The target was an archaeal plasmid stabilization protein.

Target sequence: MYKLLIRVKLSKELRKLNKKNHVLFEAIFKKADEICINPQHYKNLNYPLNKYKRVHIDSNFVLCFSVDEKAQTVTLVKLAHHKDAY

Starting nanobody, numbered sequentially along the chain: EVQLVESGGGVVQPGRSLRLSCAASGFTFSEAEMHWVRQAPGKGLEWIGNINAFGYTSYNPSLKSLVTISRDDSTNTLYLQMNSLRAEDTAIYYCARIDVGEGPSTGGDEITAYWGKGTLVTVSS

The two are predicted to dock like this:
């Protein structure tokens, strides 16, 4: 099982989310546990972001993360709404 | 200024339990990801585990059944509970704040670490 780190910027966003949408907050950490069990189950993104992986949280959000196999570490990087691009 | 002060170390007999404390100041403790790391005499650093700002913990698999990390955000204190201590648990125990940021290039992380001075635990019969 991989250790879990969270980028500081995302951690700040998650603190706000815990207050505003606790259900989504819990879904993110449930998925983080699944990721840490077998992070290689998930596909890498295309170049130049090919060090990152992503997974959907509910129908509306995408969680981006990285995996360091040498350090056995999953790092949560970013949460995006699937339609946040204009 | 970030300050981390470990306490609770000392000499204990094998099989006993010990709780270490880490008093934090100079930053918003409740927002920080905190870690315990130890260094046995003549050895490298060994990561014990962490606890994030949300209370989620991860542990070194070899120590998972022997240790518990907790935090008390009202007193700005990080704890390490160690059970069934063995001679090989003799080490300096450090608490650390670890910040993970975006590195200078795409796909990289930048790690900033703040360390305490450590507390010595000696397990001896």
């Amino acid at each position: 099982m991989y250790k879990l780190l969270i980028r500081v910027k995302l951690s700040k966003e998650l603190r706000k989310l815990n207050k505003k949408n606790h259900v989504l907050f819990e879904a993110i950490f449930k998925k983080a546990d699944e990721i840490c069990i077998n992070p290689q189950h998930y596909k890498n993104l295309n170049y130049p972001l090919n060090k990152y992986k992503r997974v959907h949280i509910d129908s509306n959000f995408v969680l981006c993360f990285s995996v360091d196999e040498k350090a056995q570490t999953v790092t949560l990087v970013k949460l995006a709404h699937h339609k946040d691009a204009y | 200024e970030v300050q981390l002060v470990e306490s609770g170390g000392g000499v204990v007999q094998p099989g006993r339990s010990l709780r270490l404390s880490c008093a934090a100041s100079g930053f918003t403790f409740s927002e920080a990801e905190m870690h315990w790391v130890r260094q046995a005499p003549g050895k490298g650093l060994e990561w014990i585990g962490n606890i994030n700002a949300f209370g989620y913990t991860s542990y070194n698999p070899s120590l998972k059944s022997l240790v518990t990390i907790s935090r008390d955000d009202s007193t700005n204190t990080l704890y390490l509970q160690m059970n069934s201590l063995r001679a090989e648990d003799t080490a300096i125990y450090y608490c650390a704040r670890i910040d993970v940021g975006e590195g200078p290039s795409t796909g990289g992380d930048e790690i900033t670490a703040y360390w305490g001075k450590g507390t010595l635990v000696t397990v001896s019969s």

All structures and binding outcomes here were computed, and none was tested by experiment.

Once F54->Y was made, the binder was predicted to grip the target far more loosely than its parent, the starting design. In CDR2, F54 had nestled among target residues I6, S11, L14, R15, F25 and F29. The mutant had no reliable modelled pose, which suggested that this largely hydrophobic pocket could not accommodate even an added hydroxyl.

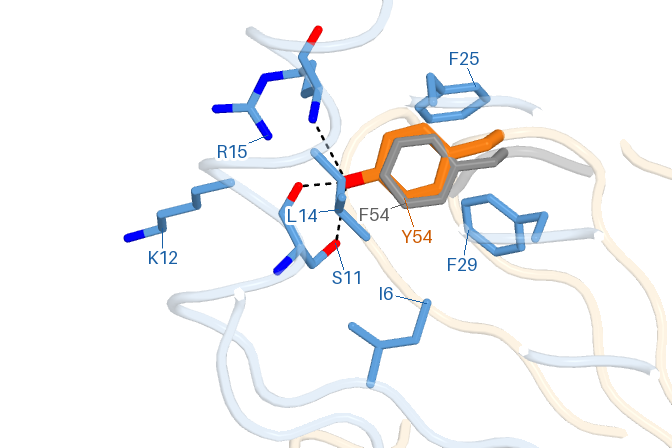
F54->Y, with the old side chain gray, the new one orange and target residues blue, including L14, F25 and F29. In every panel, a dashed line is a polar contact in that particular model; the description keeps to bonds found in a majority of the models.

Introducing F54->N/E102->Q/G107->N sharply lowered predicted binding. Besides removing the pocket's ring, it altered CDR3, where E102 had rested against target R7 and the G107 backbone had hydrogen-bonded to target Y52. No convincing complex emerged, and the three effects could not be separated.

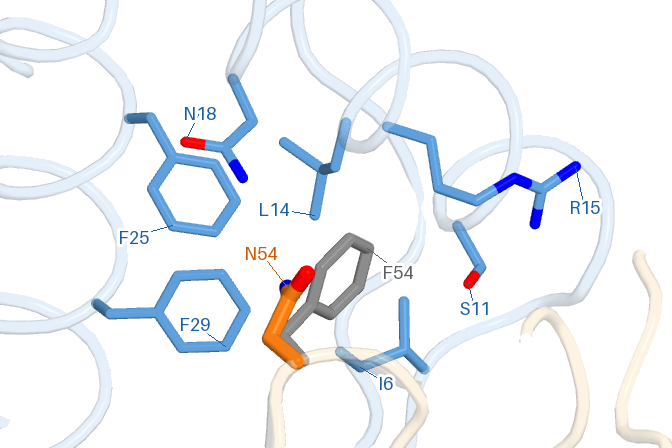
F54->N overlaid on the parent's pose, near target L14, F25 and F29.

The binder carrying D109->L underperformed the parent in predicted binding. In CDR3, D109 had formed a salt bridge with target R7. The mutant's placement was uncertain, plausibly because leucine offered that arginine neither a charge nor a hydrogen-bonding side chain.

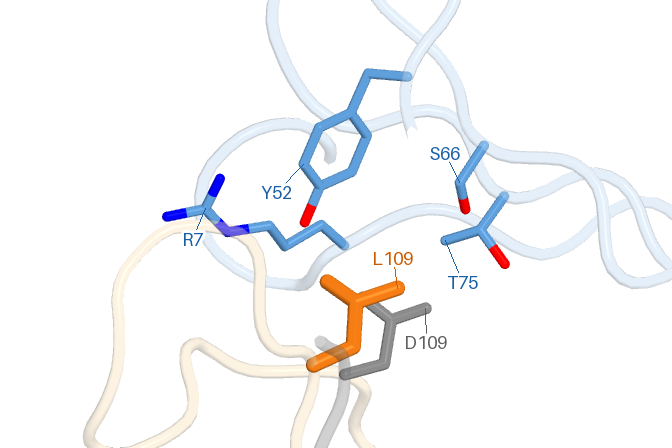
D109->L beside target R7, Y52, S66 and T75.

With N52->T/T106->I, the modelled grip was looser than the parent's. Binder position 52 in CDR2 remained peripheral, while I106 in CDR3 settled against target P48 and L49, which threonine had only grazed. Binder S30 and E33 also gained hydrogen bonds to target R15 and S11, respectively, so the contacts did not explain the decline.

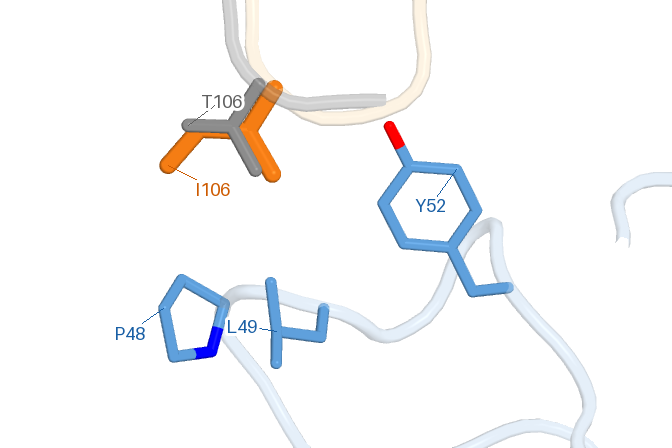
T106->I beside target P48, L49 and Y52.

Introducing F54->N alone greatly reduced predicted binding, leaving no dependable pose. A small polar amide probably could not replace the ring's packing against target L14, F25 and F29. This mutation by itself could have accounted for the earlier triple mutant's loss.

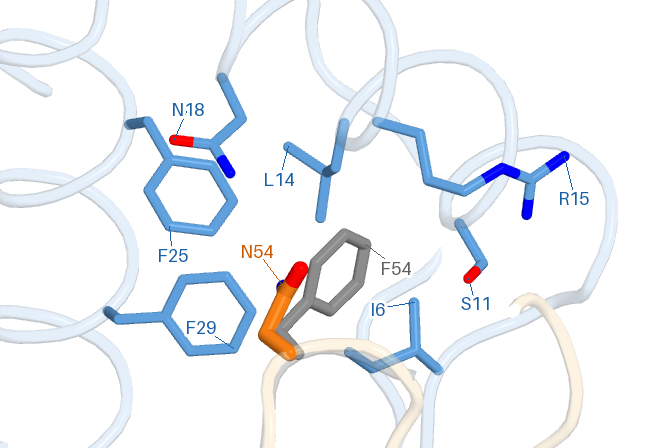
F54->N placed on the parent's pose, among target I6, L14, F25 and F29.

The F54->R/S58->D/V100->I mutant fell far below the parent in predicted binding and could not be placed reliably. Binder S58 in CDR2 had hydrogen-bonded to the backbone of target L4, while V100 in CDR3 had lain against target L5 and R7 and paired backbones with V8. Putting a charge in the hydrophobic pocket was a likely cause, though not an isolated one.

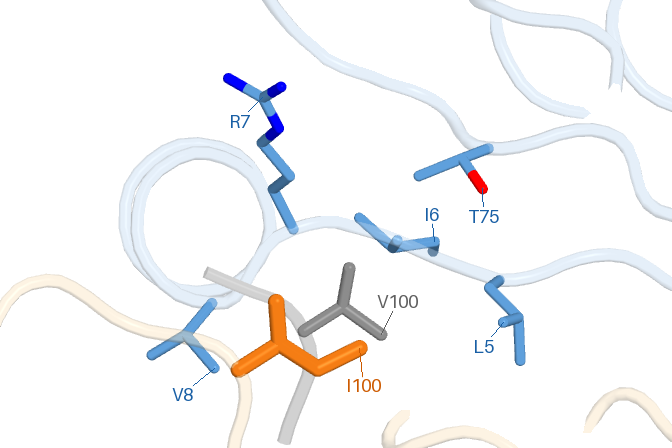
V100->I overlaid on the parent's pose, near target L5, R7 and V8.

Once G107->D was made, the binder was expected to hold about as tightly as the parent. Its backbone hydrogen bond moved from target Y52 to K51, and the new carboxylate formed a salt bridge with that lysine. The cost of desolvating the charges may have offset the gain, and the mutation was not kept.

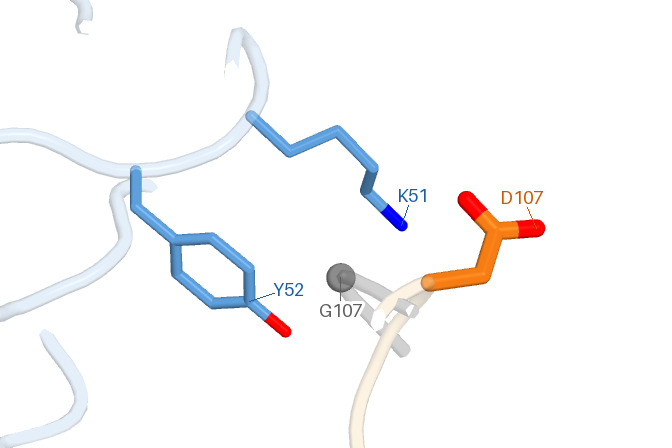
G107->D beside target K51 and Y52.

Introducing E33->M left predicted binding about the same. In CDR1, methionine packed against target L5 and I6, which glutamate had only brushed, but binder F54 lost its contact with target I6 and binder S58 its contact with target K3. The trade appeared even, and the parent stayed.

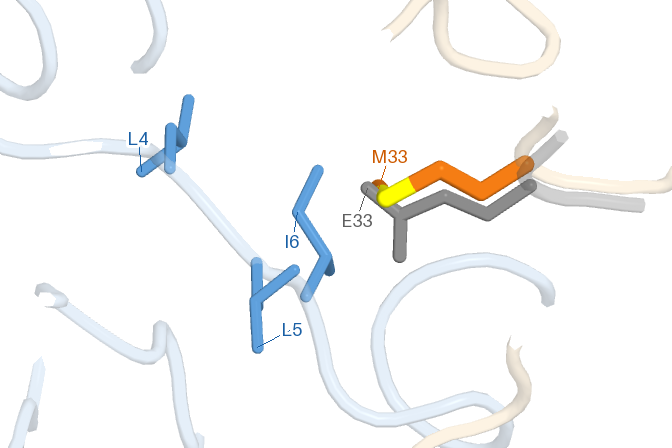
E33->M beside target L4, L5 and I6.

The binder carrying F54->H/V100->I/E102->D greatly underperformed the parent in predicted binding, with no trustworthy pose. Histidine made the pocket's ring smaller and more polar, while the other mutations reshaped side chains that had leaned on target R7. Any of them could have contributed.

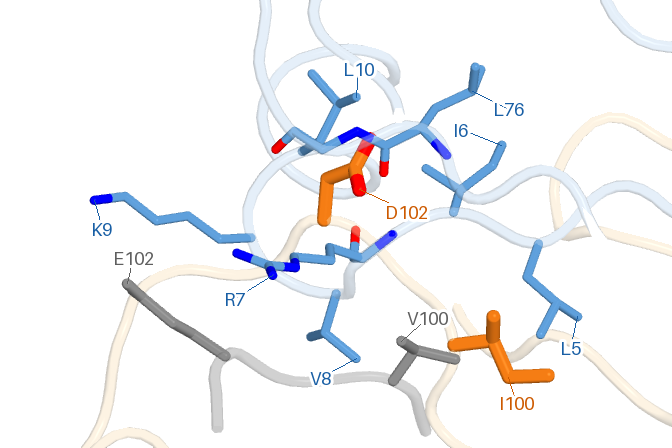
V100->I/E102->D on the parent's pose, near target L5, R7 and V8.

With N50->V/D109->Y, the predicted grip became far looser and the pose uncertain. Binder N50 in CDR2 had hydrogen-bonded to the backbone of target L4, and D109 had paired with target R7. Losing the amide and the charge together may have undermined both attachments.

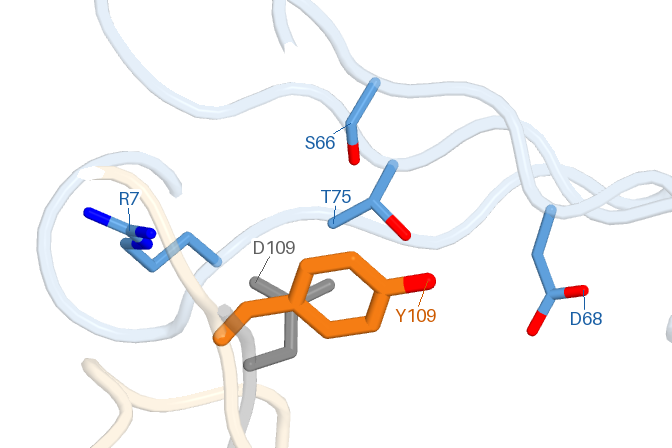
D109->Y beside target R7, S66, D68 and T75.

Introducing E31->D/N52->D lowered computed binding steeply and gave no credible complex. In CDR1, E31 had formed a salt bridge with target R15, which the shorter aspartate might have struggled to reach. Binder D52 may also have put a charge too near the hydrophobic target residues I6 and F29.

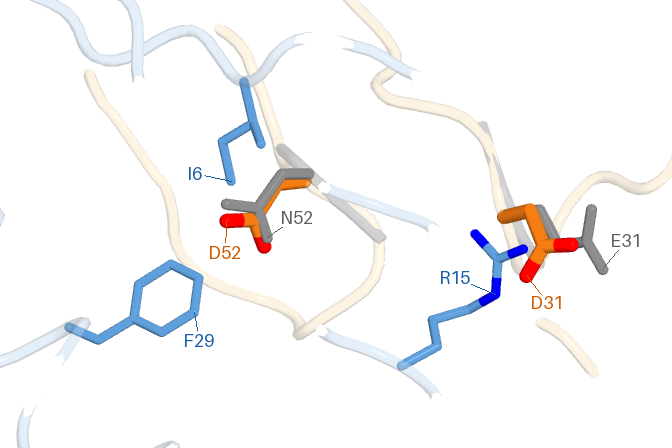
E31->D/N52->D overlaid on the parent's pose, near target I6, R15 and F29.

The binder carrying D109->N outperformed the parent in predicted binding. It exchanged the salt bridge to target R7 for hydrogen bonds to R7 and S66, plus packing against target T75. Unlike leucine, an amide can both donate and accept hydrogen bonds, so the site seemed to favor compact polarity without requiring charge. This mutant became the parent.

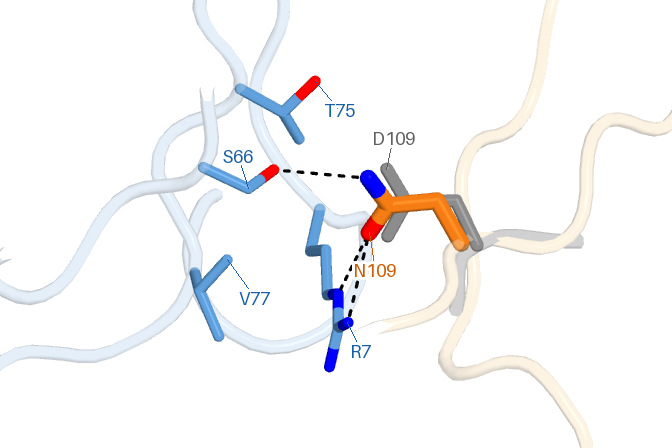
D109->N beside target R7, S66, T75 and V77.

Once E33->L/G108->D/N109->Y was made, the modelled grip was far weaker than the new parent's, with no secure pose. Binder E33 had touched target L5, and the G108 backbone had hydrogen-bonded to target R7. Replacing the N109 amide with a bulky ring, or restricting the loop by replacing glycine, could each have been costly.

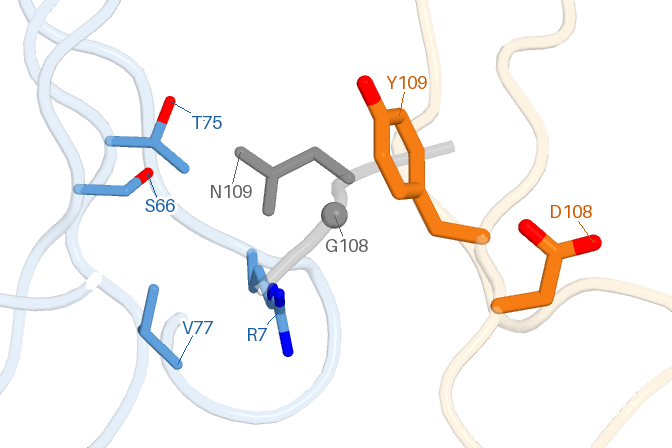
G108->D/N109->Y on the parent's pose, near target R7, S66 and T75.

Introducing T112->K left predicted binding essentially intact. Neither residue at this CDR3 position made lasting contact with the target, which probably explained the tolerance. The mutation was not carried forward.

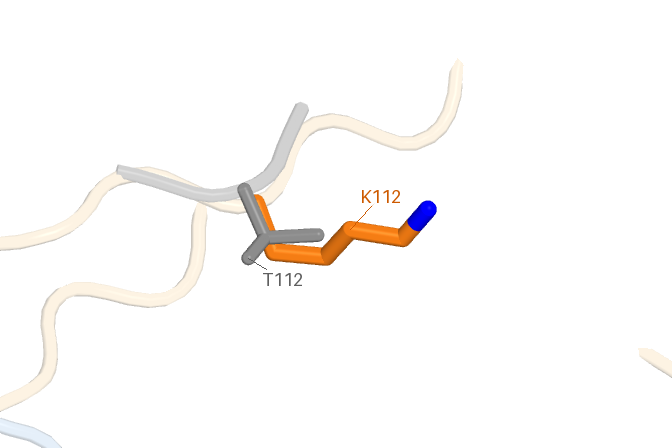
T112->K, with no target residue close enough to draw.

The E33->D/S58->Q mutant surpassed the parent in predicted binding and replaced it. The longer Q58 hydrogen-bonded to the backbone of target Y2 as well as L4, and packed against target K3 and L4. Binder D33 gave up target L5 and merely skimmed I6, while binder N50 lost its bond to L4 and F54 its packing on I6. Glutamine's reach along the target strand plausibly outweighed those losses, although neither mutation was tested alone.

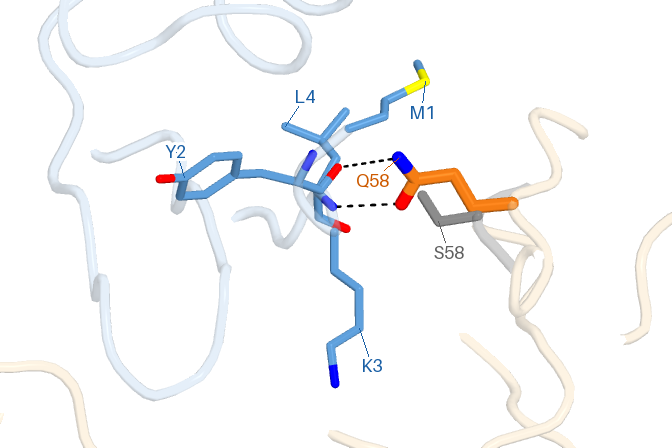
S58->Q beside target M1, Y2, K3 and L4.

With E31->D/D33->V/V100->T, the binder was predicted to hold far more loosely, and its pose was unresolved. The mutations shortened the side chain paired with target R15, made a marginal contact near target I6 hydrophobic, and put a hydroxyl where valine had packed against target L5 and R7. Their separate costs remained unknown.

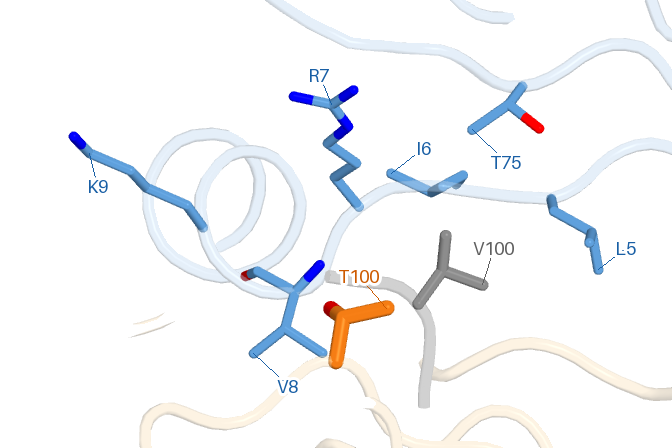
V100->T overlaid on the parent's pose, near target L5, R7 and V8.

Introducing G101->Y/G103->N/T106->D raised predicted binding, and all three CDR3 mutations were kept. Y101 lay against target V8, whereas glycine had only grazed R7. The D106 backbone hydrogen-bonded to target K51, firming up a faint contact, while position 103 still made no steady contact. Target R7 also gained a salt bridge from binder E102 and a backbone hydrogen bond from G107, suggesting that the loop as a whole sat better.

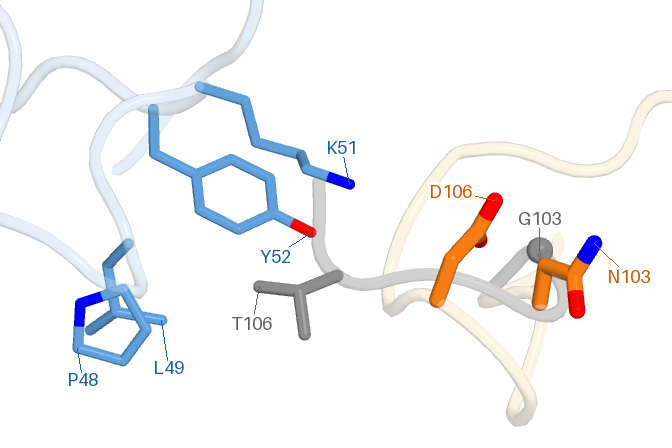
G103->N/T106->D with target P48, L49, K51 and Y52.

The binder carrying E102->Y fell far short of this parent in predicted binding, and no reliable pose remained. E102 had both packed against target R7 and paired with its charge. Tyrosine removed that attraction and may also have crowded the loop.

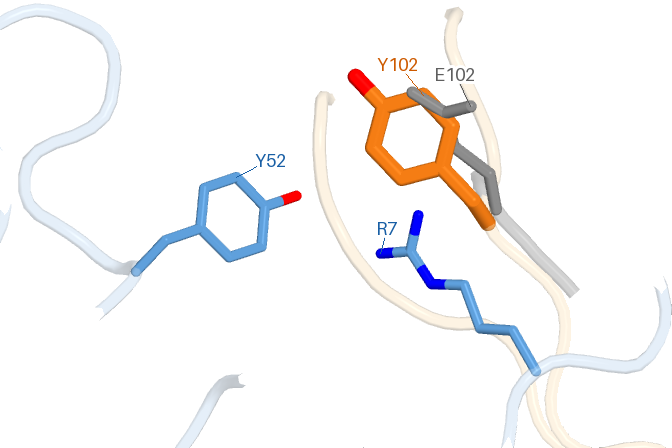
E102->Y on the parent's pose, near target R7 and Y52.

The best design overall carried E33->D/S58->Q/G101->Y/G103->N/T106->D/D109->N. It had a confidently modelled interface and was predicted to bind far better than the starting nanobody.

Final sequence: EVQLVESGGGVVQPGRSLRLSCAASGFTFSEADMHWVRQAPGKGLEWIGNINAFGYTQYNPSLKSLVTISRDDSTNTLYLQMNSLRAEDTAIYYCARIDVYENPSDGGNEITAYWGKGTLVTVSS

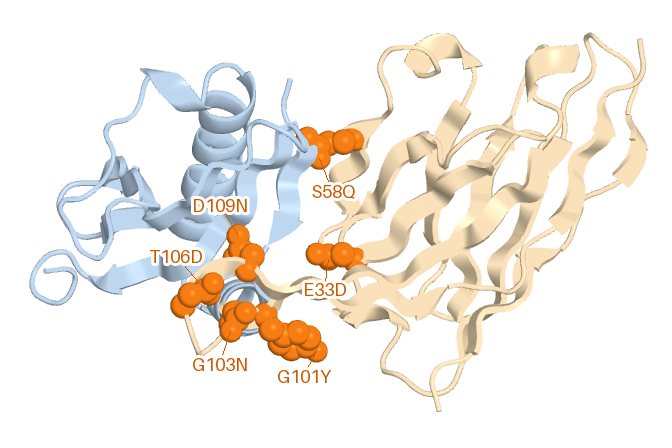
The final complex, with the target pale blue, the binder pale orange and side chains that differ from the start as orange spheres.

The predictions favored phenylalanine at binder position 54, in the pocket lined by target L14, F25 and F29. Every mutant with a more polar residue there fared far worse. Around target R7, they favored glutamate at binder 102 and a small polar residue, preferably asparagine, at 109, alongside backbone hydrogen bonds from G107 and G108. Tyrosine at 102 and leucine at 109 were choices to avoid.

Other preferences rested on combined mutations and were less certain: binder Q58 reaching the backbone of target Y2 and L4, E31 beside target R15, V100 against target L5 and R7, and a CDR3 carrying Y101, N103 and D106. Added contacts alone did not ensure improvement. Overall, the predictions favored a binder that kept the hydrophobic pocket filled while extending hydrogen bonds along the target's first strand and around its R7.